# Substitutions in a nanobody directed at a DUF1643 protein

The target was a DUF1643 domain-containing protein from Bacillaceae.

Target sequence: MTEVYFSKYCIEAEIKAKFNETGEYRYLLTVPFKGRDNSKHAVVIMKNPSNAGKQDENGKYISDDTVYRVLDYLFKNENNYSKVTILNLFPQIGGETKNIKDNIKTKIGKQFIQKNDKFIRNYLLELSKLKEEYHIIAAWGAYSKITESLYKQRIRDMFGLVKDQNVYRVGKMVGDRQLYPGNGKYWYDYKELLPYPGTGIH

Starting nanobody, numbered sequentially rather than by an antibody scheme: QVKLEESGGGLVQAGGSLRLSCAASGSTQLLNSMGWFRQAPGKEREFVADINLLVDIAYYADSVKGRFTIYRDNYKNTVYLQMNSLKPEDTAVYYCNARNTVEDREYWGQGTQVTVSS

A model of the two together, with the target as the first chain:
Amino acid sequence: MTEVYFSKYCIEAEIKAKFNETGEYRYLLTVPFKGRDNSKHAVVIMKNPSNAGKQDENGKYISDDTVYRVLDYLFKNENNYSKVTILNLFPQIGGETKNIKDNIKTKIGKQFIQKNDKFIRNYLLELSKLKEEYHIIAAWGAYSKITESLYKQRIRDMFGLVKDQNVYRVGKMVGDRQLYPGNGKYWYDYKELLPYPGTGIH
Amino acid sequence: QVKLEESGGGLVQAGGSLRLSCAASGSTQLLNSMGWFRQAPGKEREFVADINLLVDIAYYADSVKGRFTIYRDNYKNTVYLQMNSLKPEDTAVYYCNARNTVEDREYWGQGTQVTVSS
């Protein structure tokens, strides 16, 4: 399979990727953009990670189609973001939602969800100490093949981590859920970041 | 799982400078902070400085602010402590410390002696 790489506007040498020891779970991927000095930081919370942020045999960072589209959208966004950080509802790397469904039923999978939430809480706390403006963007999707009650609970838990902050969305809501950005086509139809309903209250 | 190797200690006259280094190896992906503590004879170990590895925020004990600077290599898990305007009361064994709060783990180096003569 041909690898997808990061675009030329990315500062590849400054990419940060945080995996667990085995590389089966990714907690964070940060990709800075060239030529963006006094700019905003986009913190995107997606459903689950890919292998993006690993290195190939030549040490070059690997991306994927979804990450590429998210970065391209945000690079071109009118907010002129300086970098993008990708966080996730579920930390397990996987190409298929089925793999996540099975993993979250296990003791180990549940432990990594707890570790993921701890990582995100600590990261957002430290981020809040910087003068740099950041925007939290909900991008986990409106539908998942994960059991609906479990998916809703993860979203509630994630809102617990970002409470009292302004959260934004890309695209329309389907019921009480945001559209999943796995197809870049859906994102390009929506040029503005819109407030996520019910955030910023408390 | 994480090994910390300190270097750069030694004997120096008051007013002088030293730079300590701490290299982290092993499972370093999830370290969220690295820093330095020190312990003088007959005293408890005390915080000196640390740096958050995700956002690069440095924090200092009041006793060393303005004299010590902590920083890291962007491409390595190595942190440095530049110690300027050293005083005899800075004499201590300096320990590198690293934390992984996701795993609730803390790691310590073996320590390096810094001796500041009058």
């Amino acid at each position: 399979m041909t690898e997808v790489y990061f675009s030329k506007y990315c500062i590849e040498a400054e990419i940060k990727a945080k995996f667990n020891e085995t590389g089966e779970y990714r907690y964070l991927l940060t990709v800075p953009f060239k030529g963006r000095d006094n700019s905003k930081h986009a913190v995107v919370i997606m459903k689950n990670p890919s292998n993006a942020g690993k290195q190939d045999e030549n040490g070059k960072y690997i991306s994927d189609d979804t990450v590429y589209r998210v970065l391209d959208y945000l690079f071109k966004n009118e907010n002129n973001y300086s970098k993008v950080t990708i966080l996730n509802l579920f930390p397990q790397i996987g190409g298929e939602t089925k793999n996540i469904k099975d993993n979250i039923k296990t003791k180990i999978g549940k432990q990594f969800i707890q570790k993921n939430d701890k990582f995100i809480r600590n990261y957002l706390l430290e981020l809040s100490k910087l003068k740099e403006e950041y925007h939290i963007i909900a991008a986990w999707g409106a539908y998942s093949k994960i059991t609906e009650s479990l998916y809703k609970q993860r979203i509630r838990d994630m809102f617990g981590l970002v409470k009292d902050q302004n959260v934004y969305r890309v695209g329309k809501m389907v019921g009480d859920r945001q559209l999943y950005p796995g197809n870049g086509k859906y994102w390009y139809d929506y040029k503005e970041l819109l407030p996520y309903p019910g955030t910023g209250i408390h | 799982q994480v090994k910390l190797e300190e270097s750069g200690g030694g004997l120096v006259q008051a007013g002088g400078s030293l730079r300590l280094s701490c290299a982290a190896s092993g499972s370093t992906q999830l370290l969220n902070s690295m820093g330095w503590f020190r312990q003088a004879p007959g005293k408890e170990r005390e915080f000196v400085a640390d740096i958050n590895l995700l956002v690069d925020i440095a924090y200092y004990a009041d006793s060393v602010k303005g004299r010590f600077t902590i920083y890291r290599d962007n491409y390595k898990n190595t942190v440095y402590l530049q110690m300027n305007s050293l005083k005899p009361e800075d004499t201590a064994v300096y320990y590198c410390n690293a934390r992984n709060t996701v795993e609730d783990r803390e790691y310590w180096g073996q320590g390096t002696q810094v001796t500041v003569s009058s």

All structures and effects on binding described here were computed, and none was measured in an experiment.

## Design 1: Leu54His and Thr101Asn

In the nanobody's CDR2, Leu54 lay against target Lys18, Phe119 and Tyr123 and made a backbone hydrogen bond to target Lys16. In CDR3, Thr101 hydrogen-bonded to target Asn122 and, through the backbone, to Lys118. They were replaced by histidine and asparagine, respectively.

Predicted affinity rose, and this design became the parent, the basis for further substitutions. His54 kept the packing but lost the Lys16 bond, while Asn101 bonded as threonine had. These contacts did not explain the gain, and neither substitution could be credited alone.

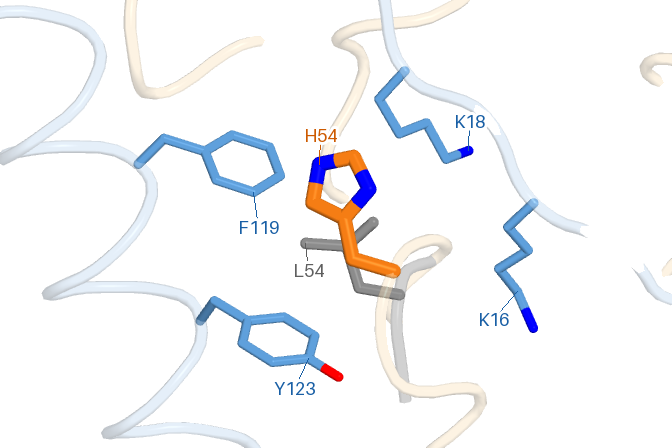
Leu54His is shown with the old side chain in gray, the new one in orange, and target Lys16, Lys18, Phe119 and Tyr123 in blue. Here and below, any dashes link polar atoms that lie close in one sampled model; the discussion ignores those that don't recur across predictions.

## Design 2: Asn32Asp

Asn32 in CDR1 had no lasting contact with the target. Changing it to aspartate raised predicted affinity, and the substitution was carried forward.

Asp32 rested against target Lys18 and formed a salt bridge with it. Nearby, nanobody Leu30 gained a backbone hydrogen bond to the same lysine, although CDR1 lost contacts with target Phe19. Aspartate is close to asparagine in size, so the benefit probably came from its negative charge.

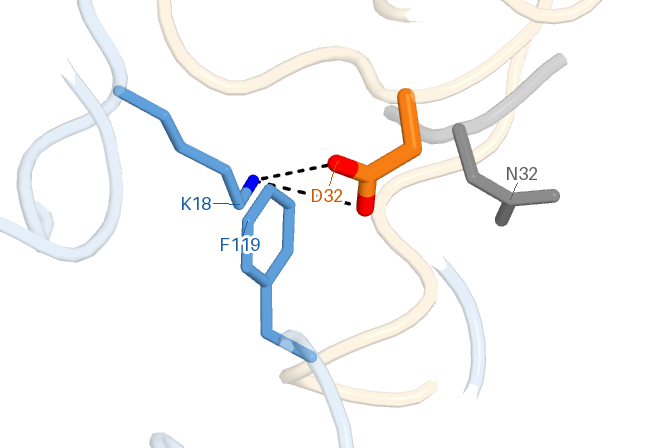
Asn32Asp is shown beside target Lys18 and Phe119.

## Design 3: Leu30Ile

Leu30 in CDR1, which touched target Asn20 and Glu21 besides bonding to Lys18, was exchanged for isoleucine. Predicted affinity rose, making this the new parent.

Ile30 retained the Lys18 bond and the Glu21 contact. Its neighbor Gln29 now packed against target Phe19 and formed a backbone-to-backbone hydrogen bond with it, and nanobody His54 reached target Leu28. Replacing leucine may have helped by letting the loop settle against the target strand.

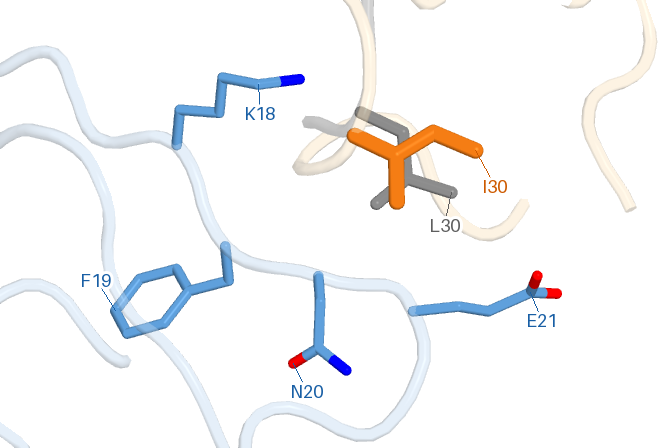
Leu30Ile is shown with target Lys18, Phe19, Asn20 and Glu21.

## Design 4: Glu103Asp

Glu103 in CDR3 lay along target Lys115 and formed a salt bridge with it. Shortening it to aspartate left predicted affinity about the same, and the parent was retained.

Asp103 gave up the packing but preserved the salt bridge, suggesting that charge mattered more here than length.

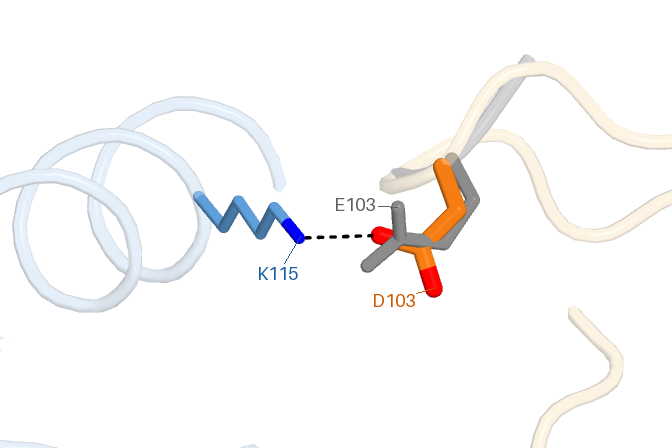
Glu103Asp is shown next to target Lys115.

## Design 5: Ile30Leu and Asn101Gln

Ile30, in contact with target Lys18 and Glu21, was returned to leucine. At the same time Asn101, with its backbone hydrogen bond to target Lys118, was lengthened to glutamine. Predicted affinity fell, and neither substitution was kept.

Both positions held their contacts, and Gln101 added a hydrogen bond to target Asn122. However, nanobody Gln29 lost its hold on target Phe19, and His54 no longer reached target Leu28. This mirrored design 3 and made leucine the likely cause, although the effect of glutamine was not isolated.

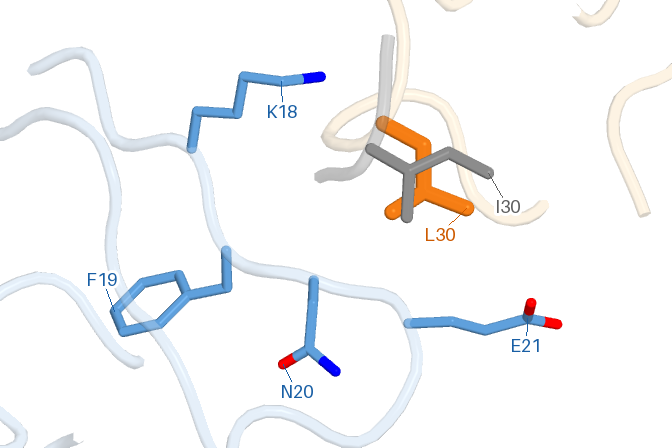
Ile30Leu is shown with target Lys18, Phe19, Asn20 and Glu21.

## Design 6: Tyr59Lys and Val102Thr

Tyr59 in CDR2, hydrogen-bonded to target Glu126 and Lys129, became lysine. Val102 in CDR3, nestled against target Lys18, Lys115 and Phe119, became threonine. Predicted affinity held steady, so the parent stood.

Lys59 lost the tyrosine's bonds and sat near the like charge of target Lys129. Thr102 touched target Lys18, Tyr27 and Phe119, plausibly because it shares valine's branched shape. Either both substitutions were tolerated or their effects offset each other.

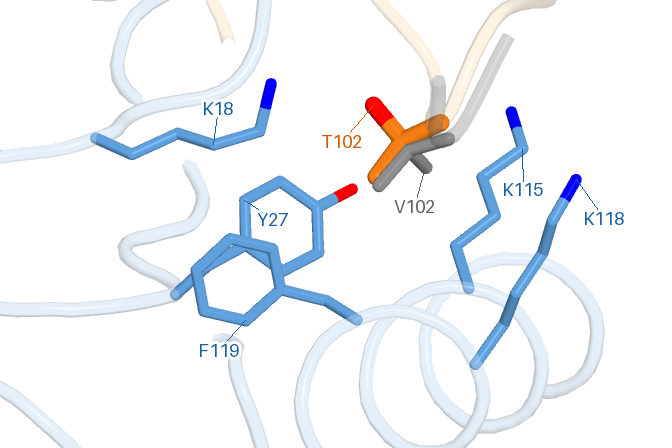
Val102Thr is shown among target Lys18, Tyr27, Lys115, Lys118 and Phe119.

## Design 7: Glu103Arg

Arginine reversed the charge of Glu103, the CDR3 partner of target Lys115. The result was a fall in predicted affinity, and glutamate stayed.

Arg103 formed a salt bridge with target Glu21 instead, which apparently did not compensate for leaving Lys115. Together with the tolerance of aspartate, this pointed to a preference for an acidic side chain.

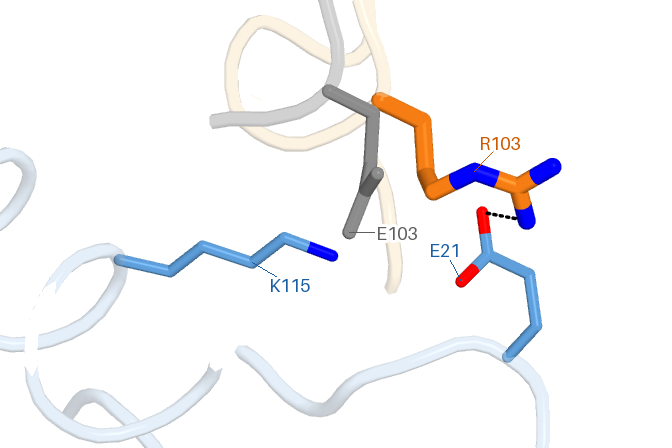
Glu103Arg is shown with target Glu21 and Lys115.

## Design 8: His54Leu

His54 in CDR2, which contacted target Lys18, Leu28, Phe119 and Tyr123, was changed back to leucine. There was no appreciable shift in predicted affinity, and the parent kept histidine.

Leu54 touched just Lys18 and Phe119 of that group. Either side chain seemed to cover this largely nonpolar patch adequately, so histidine alone was not an evident source of the gain in design 1.

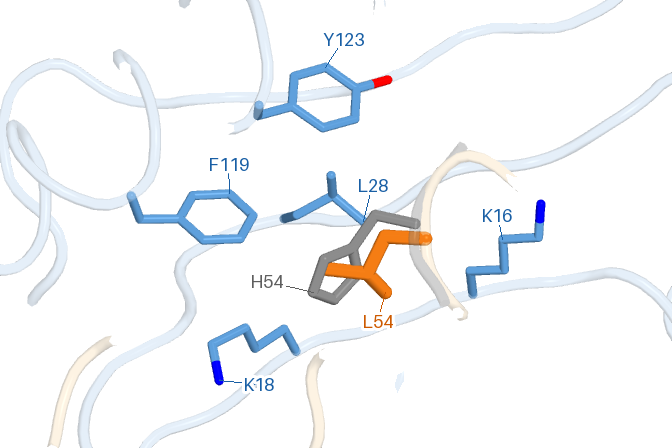
His54Leu is shown among target Lys16, Lys18, Leu28, Phe119 and Tyr123.

## Design 9: Asn100Gln

Asn100 in CDR3 hydrogen-bonded to target Lys18. When glutamine extended the side chain by a methylene group, predicted affinity fell, and the substitution was discarded.

Gln100 found no stable partner on the target. Nanobody Val102 also lost contact with target Lys18, as did His54 with target Leu28. The Asn100 bond had disappeared without penalty in design 4, so the longer side chain may have done its harm by disturbing the surrounding packing.

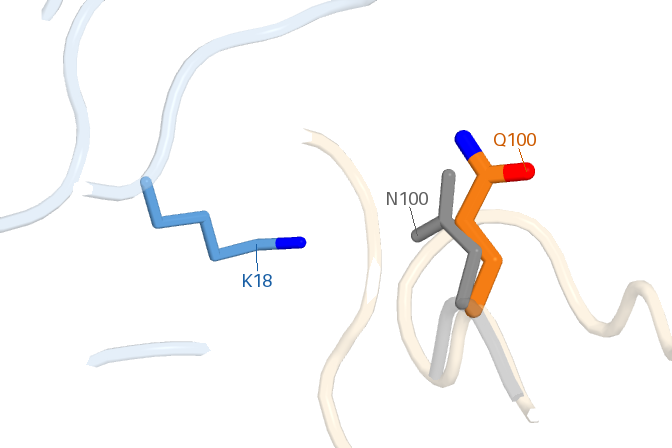
Asn100Gln is shown beside target Lys18.

## Design 10: Leu31Glu and Tyr59His

Leu31 in CDR1, which only grazed target Lys18, was replaced by glutamate. Tyr59, bonded to target Glu126 and Lys129, was replaced by histidine. Predicted affinity fell, leaving the parent in place.

Despite its complementary charge, Glu31 engaged Lys18 no more than leucine had, and His59 scarcely reached the tyrosine's partners. Those bonds had also been lost in design 6 without a net cost, so the contacts gave no clear explanation, and neither substitution could be singled out.

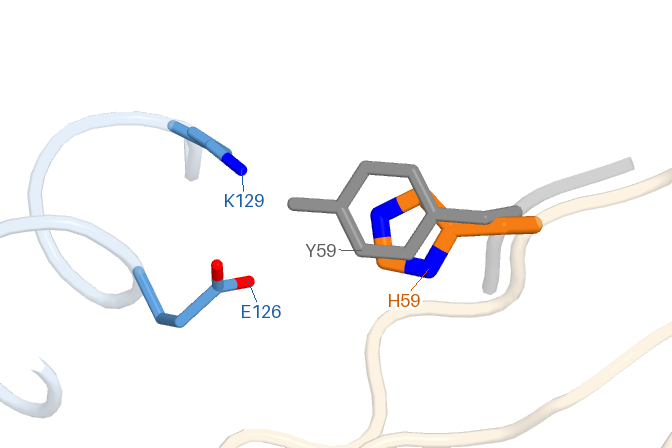
Tyr59His is shown with target Glu126 and Lys129.

## Design 11: Asn101Thr

Asn101 in CDR3, linked to target Lys118 by a backbone hydrogen bond, was returned to threonine. Predicted affinity was essentially unchanged, and asparagine remained.

Thr101 made the same bond, as might be expected of a backbone interaction. Thus each substitution from design 1 could be undone separately in this parent, and the origin of their joint benefit stayed unresolved.

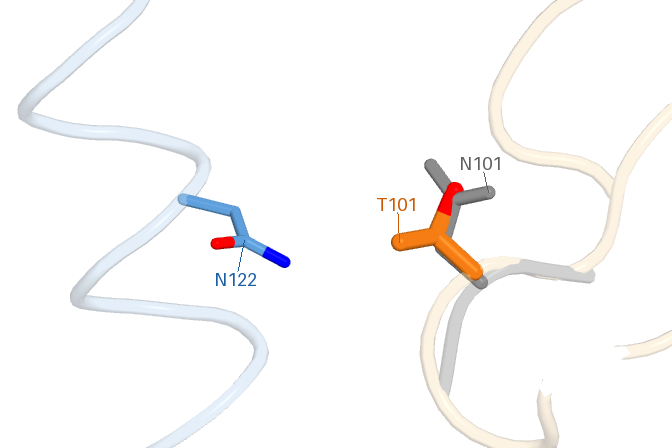
Asn101Thr is shown near target Asn122.

## Design 12: Ser27Gly

Ser27 in CDR1 made only glancing contact with target Glu21. With glycine in its place, predicted affinity stayed level, and the parent was kept.

Gly27 had no persistent target contact, suggesting that the serine had contributed little. Nanobody Gln29 and Asn74 gained hydrogen bonds to the target backbone, but these brought no evident benefit.

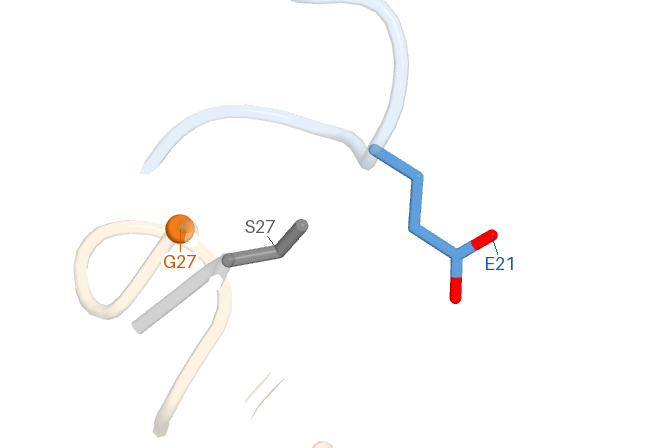
Ser27Gly is shown near target Glu21.

## Design 13: Asp32Trp

Asp32 in CDR1, salt-bridged to target Lys18, was replaced by tryptophan. Predicted affinity fell sharply, and aspartate was retained.

Trp32 lay against target Phe119 and Asn122, but the salt bridge was gone. So were the hydrogen bonds from nanobody Ile30 and Asn100 to target Lys18 and from Gln29 to target Phe19. Beyond removing the charge, the bulky indole probably disrupted the polar network around the lysine.

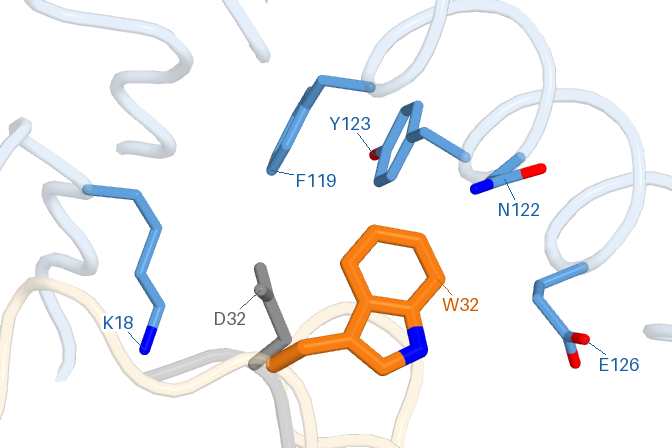
Asp32Trp is shown among target Lys18, Phe119, Asn122, Tyr123 and Glu126.

## Design 14: Ile30Ala

Ile30 in CDR1 touched target Glu21 and made a backbone hydrogen bond to target Lys18. Trimming it to alanine made little difference to predicted affinity, and isoleucine stayed.

Ala30 preserved both interactions. Since alanine matched isoleucine whereas leucine did less well, hydrophobic bulk seemed less important than compatibility with the loop's backbone arrangement.

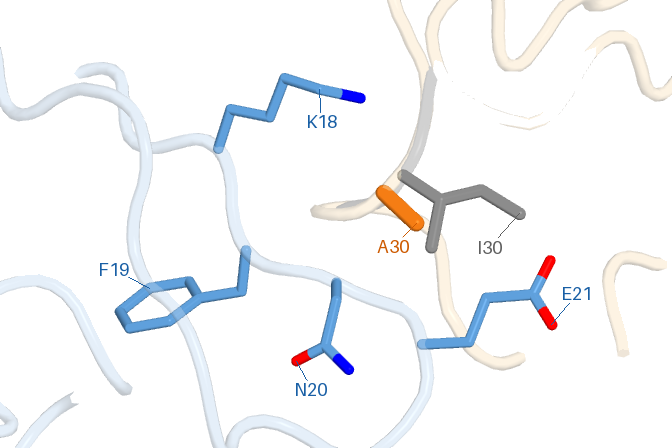
Ile30Ala is shown with target Lys18, Phe19, Asn20 and Glu21.

## Design 15: Tyr59Lys

Tyr59 in CDR2 leaned on target Glu126 and hydrogen-bonded to it and to Lys129. This time lysine was introduced alone. Predicted affinity remained close to that of the parent, which was kept.

Lys59 made no sustained contact with the target. The tyrosine's interactions therefore appeared dispensable, perhaps because exposed polar groups can bond about as well with water.

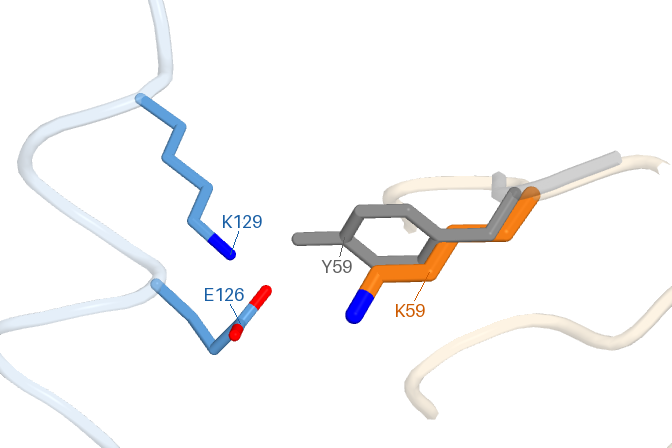
Tyr59Lys is shown with target Glu126 and Lys129.

## Design 16: Asp32Tyr

Tyrosine took the place of Asp32, the charged CDR1 partner of target Lys18. Predicted affinity fell, though less steeply than with tryptophan, and the substitution was set aside.

Tyr32 packed against target Phe119 and offered no salt bridge. Both aromatic residues, like the original asparagine, thus fared worse than aspartate, supporting the inference that this position benefited from a compact, negatively charged group.

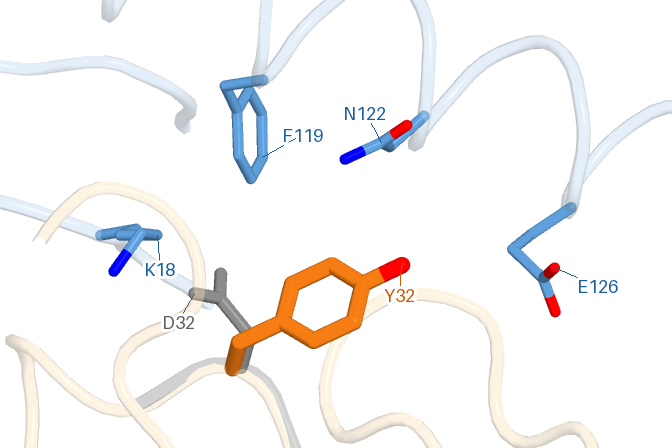
Asp32Tyr is shown among target Lys18, Phe119, Asn122 and Glu126.

## Design 17: Val55Trp

Val55 in CDR2 sat against target Tyr123, Glu126 and Leu130, along a helix and just past its end. Enlarging it to tryptophan caused a large fall in predicted affinity, so valine was kept.

Trp55 still touched Tyr123 and Leu130 but no longer Glu126. Nanobody His54 lost its contact with target Tyr123, and Tyr59 its bond to target Lys129. Similar losses at those neighbors had been tolerated before, so the likelier problem was a ring too large for CDR2 to seat against the helix.

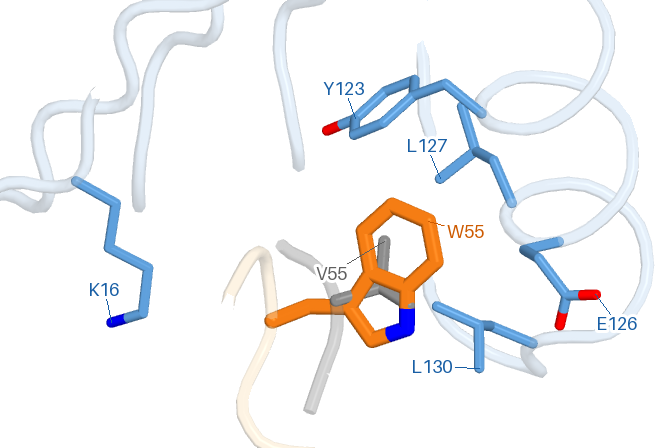
Val55Trp is shown among target Lys16, Tyr123, Glu126, Leu127 and Leu130.

## Leu30Ile, Asn32Asp, Leu54His and Thr101Asn together

The best design overall was design 3, which carried these four substitutions and had a far higher predicted affinity than the starting nanobody.

Final sequence: QVKLEESGGGLVQAGGSLRLSCAASGSTQILDSMGWFRQAPGKEREFVADINLHVDIAYYADSVKGRFTIYRDNYKNTVYLQMNSLKPEDTAVYYCNARNNVEDREYWGQGTQVTVSS

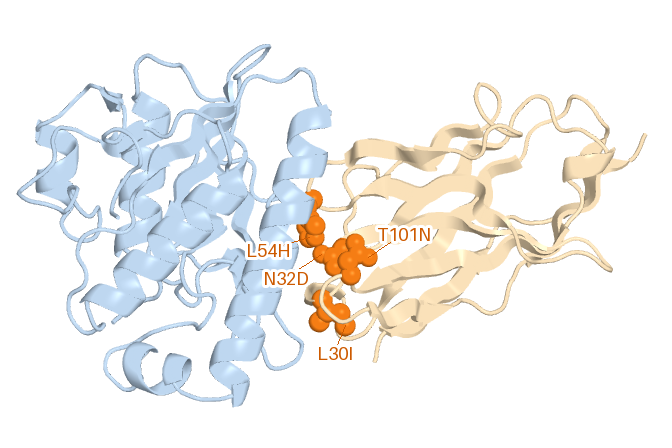
The whole final complex is shown with the target in pale blue, the nanobody in pale orange, and the side chains that differ from the start as orange spheres.

## What the target wanted from a binder

The predictions favored a binder organized around target Lys18. Nanobody Asp32 supplied the complementary charge, Asn100 a short hydrogen-bonding amide, and position 30 a backbone bond, with isoleucine or alanine preferred to leucine. Alongside them, Gln29 paired with the backbone of target Phe19.

Acidic side chains also met other target lysines. Glutamate or aspartate at nanobody position 103 suited target Lys115. Asp56 and Asp104 formed modelled salt bridges with target Lys16 and Lys118, respectively, although neither was varied.

The nonpolar surface of target Phe119, Tyr123 and Leu130 was covered by nanobody side chains of moderate size: histidine or leucine at 54, and valine at 55 and 102. Position 101 accepted asparagine or threonine, while 27 and 59 could give up their contacts at little predicted cost.

The predictions disfavored aromatic residues at 32, tryptophan at 55, a longer amide at 100, arginine at 103, and the combination of Glu31 with His59. Overall, they rewarded compact side chains and acids placed within reach of the target's lysines, and penalized added bulk at positions 32 and 55 most heavily.